Biochemist: The target is a site-specific DNA-methyltransferase (adenine-specific) from Actinomycetes.

Target sequence: MSQIEPYVPRRFRTYVEPFVGGGSLFLHLQPVQAVLNDACIPLVEVWRAVRDDPDGVYAEATRRPLAKEAYYAARAERGGSASERGGRFIYLNKGAFNGLYRVNLKGEFNVPWGAPKSSFIADLDNLRAISEIASTERVELMHGDFQAAMDVAGDGDFVFVDPPYVTSHNNNGFIEYNEKIFSWHDQIRLAASVRAAARRGATLLVTNARHSSISDLYAGFETVVLERPSTIAAAPGKRGRVEELLVIAKEH

Starting nanobody, numbered sequentially like the target: EVQLLESGGGEVQPGGSLRLSCAASGFTVSSEAMSWYRQAPGKQREWVSVILRIGGTLYAESVKGRFTISRDNAKNTLYLQMSSLRAEDTAVYYCVRRESPLFNSDPDEGNYWGQGTLVTVKP

Predicted structure:
């Protein structure tokens, strides 16, 4: 967050986040006009559930003890109201190994119990604050491919692009895992979409892996190296320190 | 560097009023979501109120109608106006700036807490 903030435009019209995830930058900026998208439908359902019924989501997220048996029972549940599904997602995300949300090819959440050190699951005042922010009249929640959200961005808009990190074909099992979520072809499509949005007059900040294959995709834009703790990486393998790339995409 | 300095605490009779202040430096108060928390002796820290960047305010049920959060952008200061004070309002009050993501939102992992100011409501 603090490493990115110096590059955020002082003024912008629409804020666009094609891979919103947990929405840290959106919730920090609290823009009056925004388009938030994610390809993960259950994740977008959490956003809608918190927006519409933060108290109900909180109640469901916290009704179970944070324990192995309760985690697997919750993981096996299906259906329920929007608030029940949203609360279950938050609970499972807290209990999951390394806090990773992941689904199999059938869309089933399959992450093992992570034995988290903290018993904290959710904060009602935070969910109510998120509800207030996301209920702003001009905030739109979308689900689907990133392209639809990218296409919204034009002159005077600000886009934050934080995709799953995938590099070219010389990474072993890590590439195979990320191909199930976000392929190298998706990286190429995304870079082209970033260039097109920049040509339309948008300012874009793109985070990605520090690797020459990624740098090459964004050739011609200013880049900055970021350092982050490895504990937030999506990959199941352990990485010591993680360097990431920040691409600053805008027309001159 | 972010710094938060609370003041305005003290002793007050039941039914009385106090205004707490939180002087901020290293960031602009109006550009952040700002919160008050309190911790009574022997109890866990509890949330009291938040003012959002967009101006919306939210309150814990126990203080609704009695407390008002506000800010003064010219002085870069957050306020908590407390009225109709009760014995159960006795606590150390903390000013907080923290990130509020959808996940991993543990307030104990908030990075920017003040040192607190004591409010004592005596019978």
């Amino acid at each position: 967050m603090s490493q990115i903030e110096p590059y955020v435009p002082r003024r912008f019209r629409t804020y666009v986040e094609p891979f919103v995830g947990g929405g840290s930058l959106f919730l920090h900026l609290q823009p009056v006009q925004a388009v938030l998208n994610d390809a993960c439908i259950p994740l977008v359902e959490v956003w809608r559930a918190v927006r519409d019924d933060p108290d109900g989501v909180y109640a469901e997220a916290t009704r179970r003890p944070l324990a192995k048996e309760a985690y697997y029972a919750a993981r096996a549940e299906r259906g329920g109201s929007a608030s029940e599904r949203g609360g279950r997602f938050i609970y499972l995300n807290k209990g999951a190994f390394n806090g990773l949300y992941r689904v199999n090819l059938k869309g089933e959440f399959n992450v093992p119990w992570g034995a988290p050190k903290s018993s904290f699951i959710a904060d009602l005042d935070n969910l109510r604050a998120i509800s207030e922010i996301a209920s702003t009249e001009r905030v739109e929640l979308m689900h689907g491919d990133f392209q639809a959200a990218m296409d919204v961005a034009g002159d005077g808009d600000f886009v934050f692009v934080d995709p799953p990190y995938v590099t070219s074909h010389n990474n072993n099992g890590f590439i195979e895992y990320n191909e199930k979520i976000f392929s190298w072809h998706d990286q190429i499509r995304l870079a082209a979409s970033v260039r097109a949005a920049a040509r339309r007059g948008a300012t874009l900040l793109v985070t990605n892996a520090r690797h020459s294959s990624i740098s090459d995709l964004y050739a011609g834009f200013e880049t900055v190296v970021l350092e982050r703790p490895s504990t937030i990486a999506a990959a199941p393998g352990k990485r010591g320190r993680v360097e990431e790339l920040l691409v600053i995409a805008k027309e001159h | 560097e972010v710094q938060l300095l609370e003041s305005g605490g003290g002793e007050v009779q039941p039914g009385g009023s106090l205004r707490l202040s939180c002087a901020a430096s290293g960031f602009t108060v109006s550009s952040e979501a700002m919160s008050w928390y309190r911790q009574a002796p022997g109890k866990q820290r509890e949330w009291v109120s938040v003012i959002l960047r967009i101006g919306g305010t939210l309150y814990a049920e126990s203080v609704k109608g009695r407390f008002t959060i506000s800010r003064d952008n010219a002085k870069n200061t957050l306020y908590l106006q407390m009225s109709s004070l009760r014995a159960e309002d006795t606590a150390v009050y903390y000013c907080v700036r923290r990130e509020s993501p959808l996940f991993n939102s543990d307030p104990d992992e908030g990075n920017y807490w003040g040192q607190g100011t004591l409010v004592t409501v005596k019978p």

Structural biologist: All the structures and binding outcomes here are computed, not measured.

Biochemist: True or false: leucine in place of Arg97, in the binder's CDR3, would favor binding.

Structural biologist: False; it is predicted to strongly disfavor binding. Arg97 only grazes target His28, yet the leucine variant has no reliable docked position. So small a contact doesn't explain the loss.

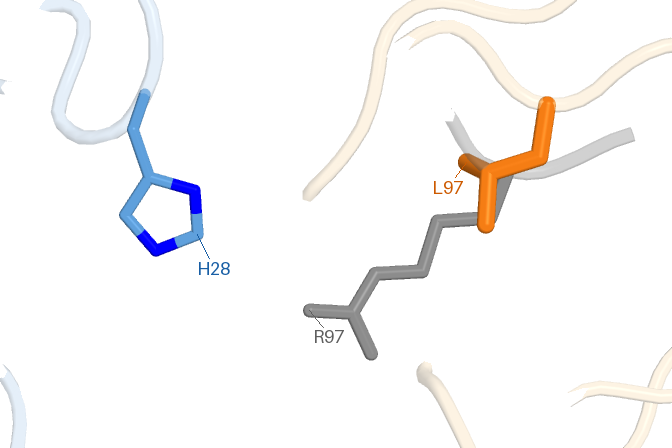
Leucine in place of Arg97 near target His28, with the old side chain gray, the new one orange and target residues blue. Throughout, dashed lines are the polar contacts of just the one model drawn; the text goes by what most predictions agree on, which may be fewer bonds.

Biochemist: What is the impact of serine in place of Leu58, in CDR2?

Structural biologist: Predicted binding strength drops sharply. Leu58 rests against target Arg128 and Ala129, and with serine no convincing complex emerges. Serine is probably too small and polar to cover that stretch of helix.

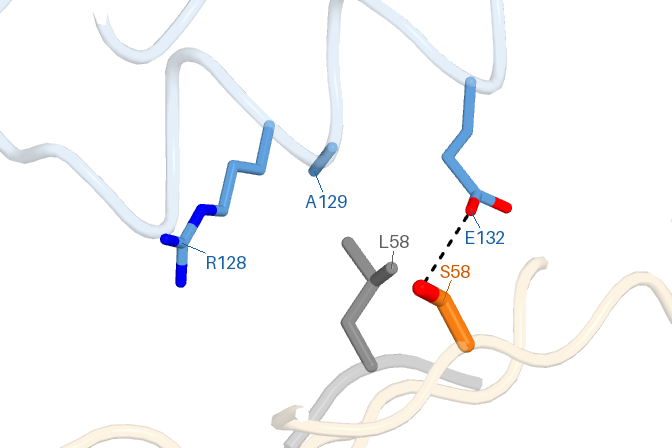
Serine in place of Leu58, with target Arg128, Ala129 and Glu132.

Biochemist: Which way does binding move with glutamate in place of Pro107, in CDR3?

Structural biologist: Nowhere much; the prediction stays about flat, so proline remains. Pro107 lies against target Phe120, whereas glutamate finds no lasting partner, and binder Asp106 also leaves Phe120. Those contacts appear dispensable.

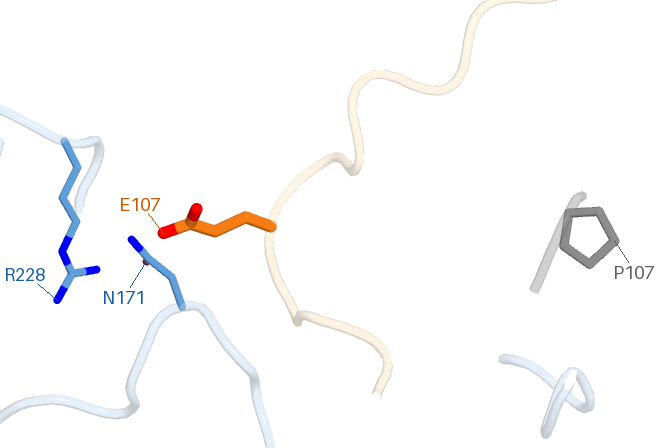
Glutamate in place of Pro107, with the old binder overlaid on the new pose and target Asn171 and Arg228 drawn.

Biochemist: Would asparagine in place of Gly56, in CDR2, favor binding?

Structural biologist: Yes, predicted binding improves, and this variant becomes the working design. Glycine has no stable contact, while asparagine lies against target Glu132 and hydrogen-bonds to it. An amide suits that carboxylate, which seems to outweigh a lost backbone hydrogen bond between binder Leu102 and target Gly22.

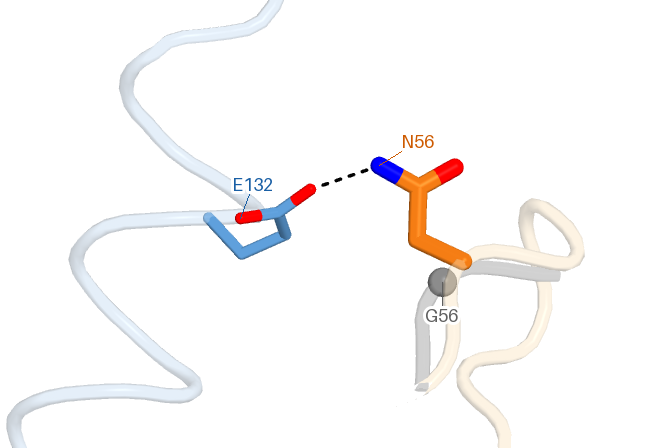
Asparagine in place of Gly56, with target Glu132.

Biochemist: How does valine in place of Ala33, in CDR1, affect binding strength?

Structural biologist: It decreases in the prediction, so alanine stays. Both residues merely brush target Gln30, and the contacts offer no reason for the difference.

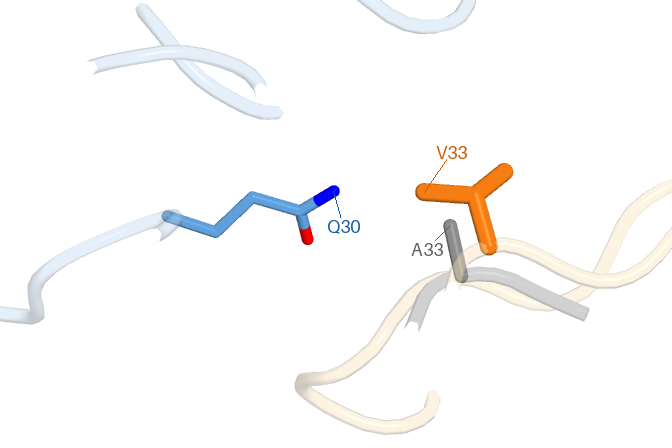
Valine in place of Ala33, with target Gln30.

Biochemist: Where does binding go with leucine in place of Arg53, in CDR2?

Structural biologist: Steeply downward, as modelled. Arg53 sits against target Leu29 and Gln30, hydrogen-bonding to the backbone of Leu29 and, through its own backbone, to Gln30. The leucine variant cannot be placed with confidence, perhaps because its side chain has no hydrogen bond to offer.

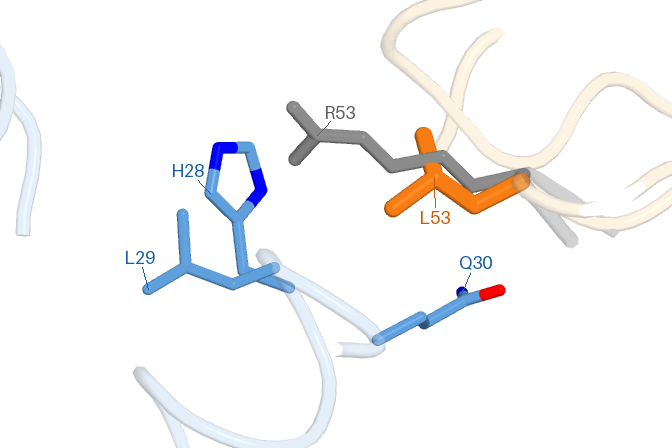
Leucine in place of Arg53, with target His28, Leu29 and Gln30.

Biochemist: True or false: leucine in place of Asn104, in CDR3, would improve on the working design.

Structural biologist: True; computed binding is stronger, and the mutation is carried forward. Asparagine makes no persistent contact, but leucine settles against target Phe120, Asp123 and Asn126, plausibly burying nonpolar surface beside the aromatic ring. The backbone of binder Ser105 also gains a hydrogen bond to target Lys94.

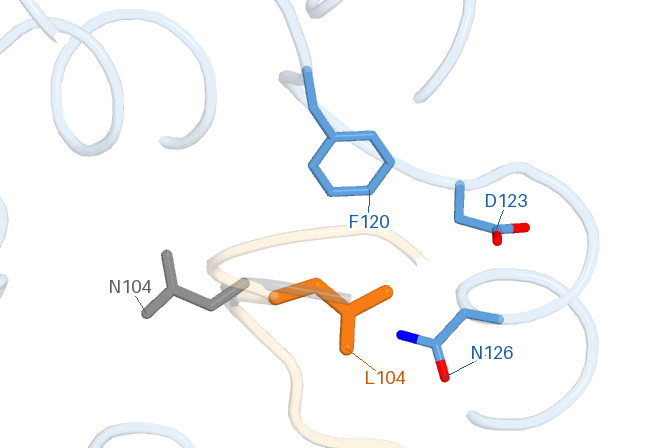
Leucine in place of Asn104, with target Phe120, Asp123 and Asn126.

Biochemist: What does tyrosine in place of Arg98, in CDR3, do to binding strength?

Structural biologist: It is expected to fall greatly. Arg98 forms salt bridges with target Asp123 and Asp125, and the tyrosine variant has no dependable binding mode. This acidic patch seems to need a positive partner.

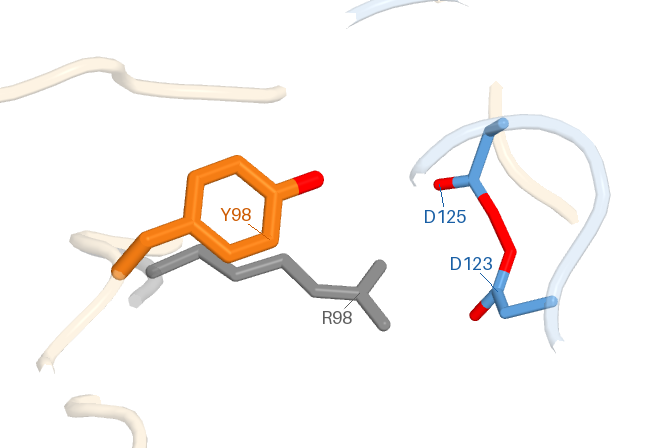
Tyrosine in place of Arg98, with target Asp123 and Asp125.

Biochemist: Which direction does binding take with isoleucine in place of Ser100, in CDR3?

Structural biologist: Far upward in the prediction, so isoleucine joins the working design. Serine's hydrogen bond to target Asn126 gives way to packing against target Ala129, Ile130 and Ile133, a nonpolar helix face that likely suits a branched hydrocarbon. Binder Arg98 now hydrogen-bonds to Asn126, binder Leu58 gains contact with Ala129, and the backbone of binder Ile54 bonds to target Gln30. Framework Tyr37 loses its hydrogen bond to target Asp125.

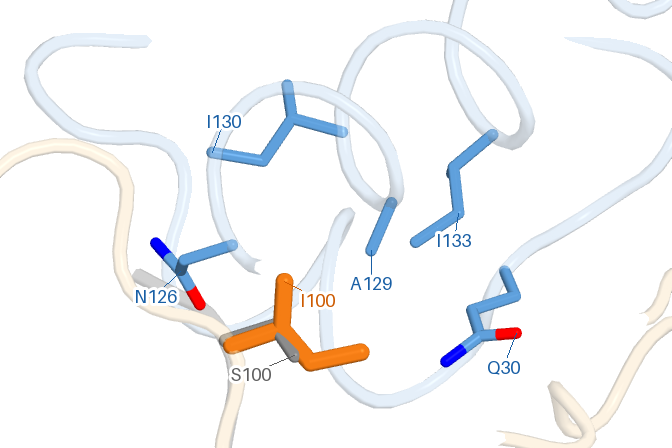
Isoleucine in place of Ser100, with target Gln30, Asn126, Ala129, Ile130 and Ile133.

Biochemist: Is it true that histidine in place of Phe103, in CDR3, would favor binding?

Structural biologist: No, predicted binding is much weaker. Phe103 nestles among target Gly22, Leu43, Phe89, Ile90 and Asn93, while histidine yields no trustworthy complex. A smaller, polar ring is probably a poor match for this largely hydrophobic pocket.

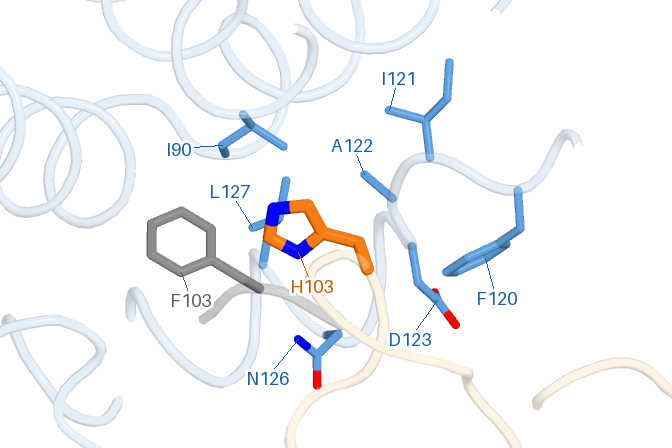
Histidine in place of Phe103, with target residues including Ile90, Phe120, Ile121 and Leu127.

Biochemist: What is the effect of tryptophan in place of the binder's Leu58?

Structural biologist: Modelled binding strength decreases greatly. Tryptophan keeps leucine's contacts with target Arg128 and Glu132 but loses Ala129, and binder Arg98 loses its salt bridge to target Asp125. Since serine also fares badly here, the site seems to prefer a medium-sized nonpolar side chain.

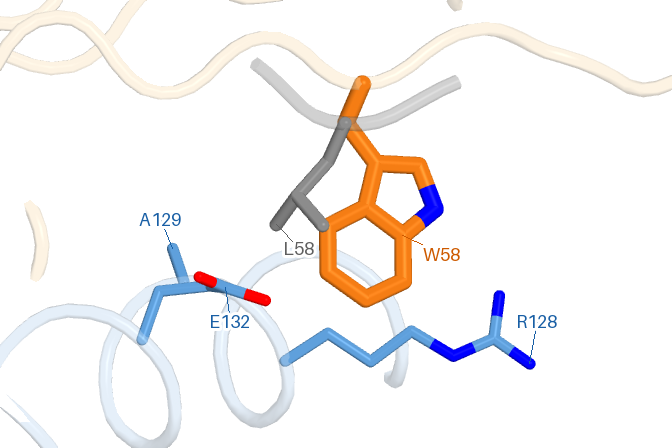
Tryptophan in place of Leu58, with target Arg128, Ala129 and Glu132.

Biochemist: With Ile100 now in the working design, which way does tyrosine in place of Arg98 move binding?

Structural biologist: Far downward again, by prediction. Here arginine has a salt bridge to target Asp125 and a hydrogen bond to target Asn126, while tyrosine only skims Asn126. The binder shifts, and its Arg53 loses a hydrogen bond to the backbone of target His28. The missing charge remains the likely cause.

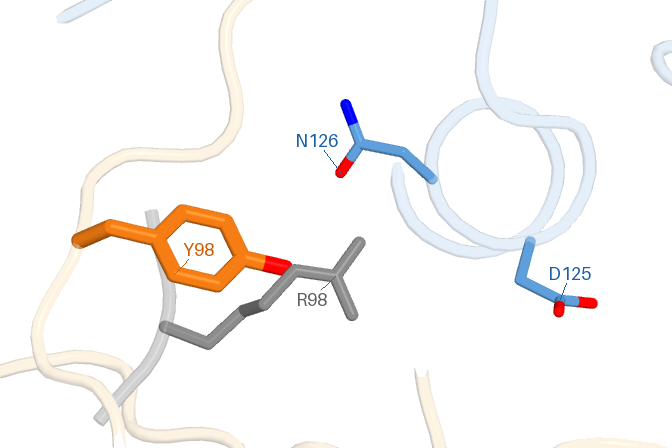
Tyrosine in place of Arg98, with target Asp125 and Asn126.

Biochemist: True or false: tryptophan in place of Ile54, in CDR2, would favor binding.

Structural biologist: False; it is expected to weaken binding. Isoleucine touches target Gln30 and Ile133, and its backbone hydrogen-bonds to Gln30. Tryptophan lies against target Gln30 and Val32, giving up Ile133 and that bond. Added packing between binder Asn56 and target Glu132 apparently doesn't compensate.

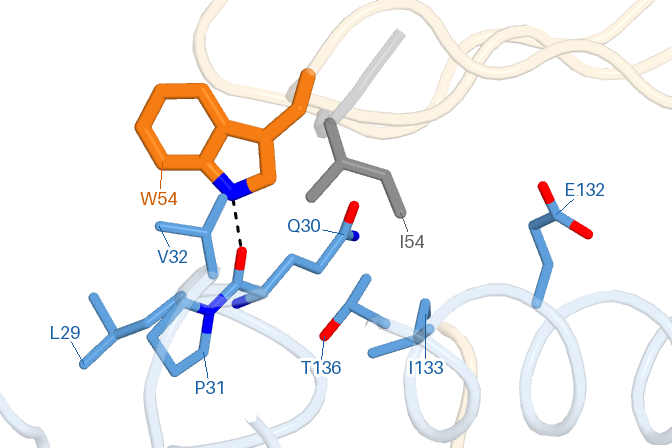
Tryptophan in place of Ile54, with target residues including Gln30, Val32, Glu132 and Ile133.

Biochemist: What impact does glutamate in place of Pro107 have on the current working design?

Structural biologist: Predicted binding strength is essentially unaffected, and proline is kept. Its contact with target Phe120 again disappears. Binder Asp106 gains a salt bridge to target Lys94 and a hydrogen bond to the backbone of target Lys117, while binder Leu104 trades target Asp123 and Asn126 for Ala122. The gains and losses may cancel.

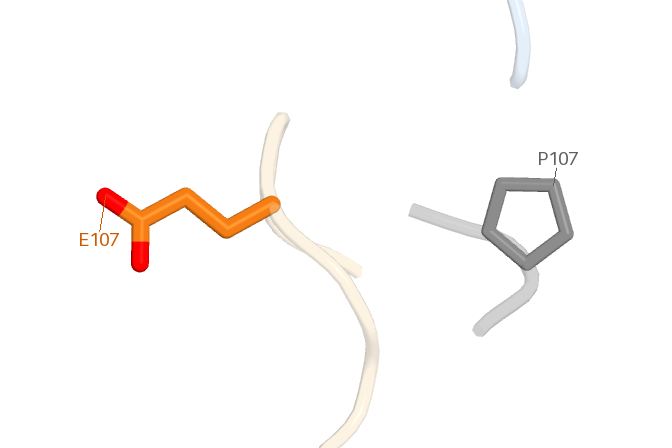
Glutamate in place of Pro107, with the old binder overlaid on the new pose and no target residue near enough to draw.

Biochemist: Does binding move up or down with threonine in place of Ser31, in CDR1?

Structural biologist: Neither; computed binding stays about level, so serine remains. Both residues scarcely reach target His28, so the extra methyl group probably has little to act on.

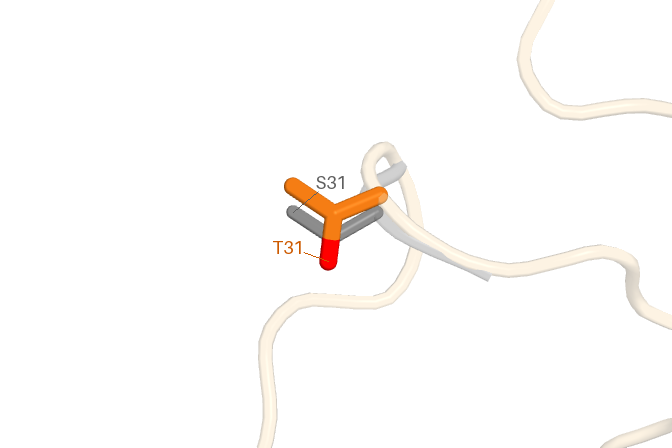
Threonine in place of Ser31, with no target residue near enough to draw.

Biochemist: Would histidine in place of the binder's Arg53 favor binding?

Structural biologist: No, it is predicted to disfavor binding. Histidine keeps the packing and backbone hydrogen bond with target Gln30, but its side chain bonds to the target backbone at Leu29 instead of His28, and packing against Leu29 is lost. Taken with the leucine variant, this suggests that both hydrogen bonding and arginine's reach matter.

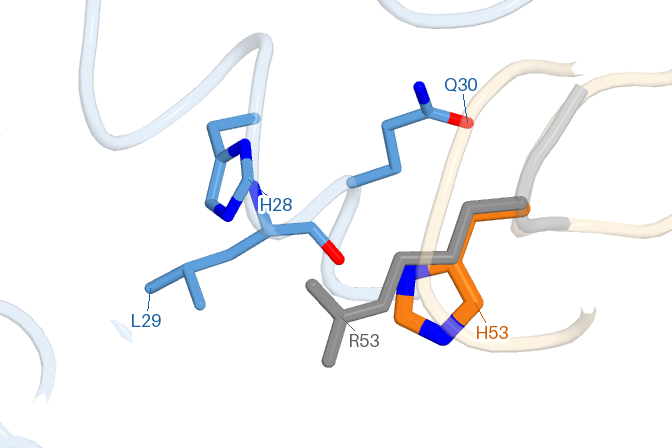
Histidine in place of Arg53, with target His28, Leu29 and Gln30.

Biochemist: Which design ranks best overall?

Structural biologist: The one with asparagine in place of Gly56, isoleucine in place of Ser100 and leucine in place of Asn104. Its predicted binding is far better than the starting nanobody's, and its interface is modelled with confidence.

Its sequence: EVQLLESGGGEVQPGGSLRLSCAASGFTVSSEAMSWYRQAPGKQREWVSVILRIGNTLYAESVKGRFTISRDNAKNTLYLQMSSLRAEDTAVYYCVRREIPLFLSDPDEGNYWGQGTLVTVKP

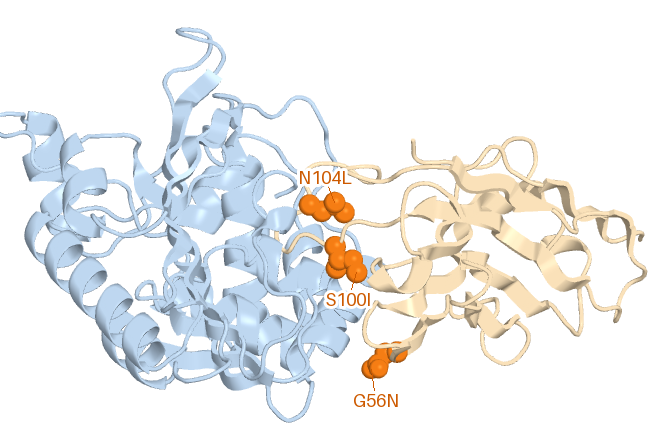
The whole final complex, with the target pale blue, the binder pale orange and side chains that differ from the start as orange spheres.

Biochemist: So what does this target want from a binder?

Structural biologist: The predictions favor an interface carried by CDR3 and CDR2. In CDR3, that means hydrophobic side chains: Ile100 on the helix bearing target Ile130, Phe103 in its pocket and Leu104 beside target Phe120. Binder Leu102 also packs into the site, though no variant tests it. Next to these, the binder's positive Arg98 pairs with target Asp125.

In CDR2, they favor the long hydrogen-bond donor Arg53 against the target backbone, medium-sized aliphatic residues at 54 and 58, and the amide of Asn56 facing target Glu132.

They argue against the smaller, more polar replacements at binder positions 58 and 103, tryptophan at 54 or 58, and giving up arginine at 53 or 98. The binder's Arg97 and Ala33 are also best retained, for reasons the contacts don't reveal, while threonine at 31 or glutamate at 107 makes little predicted difference.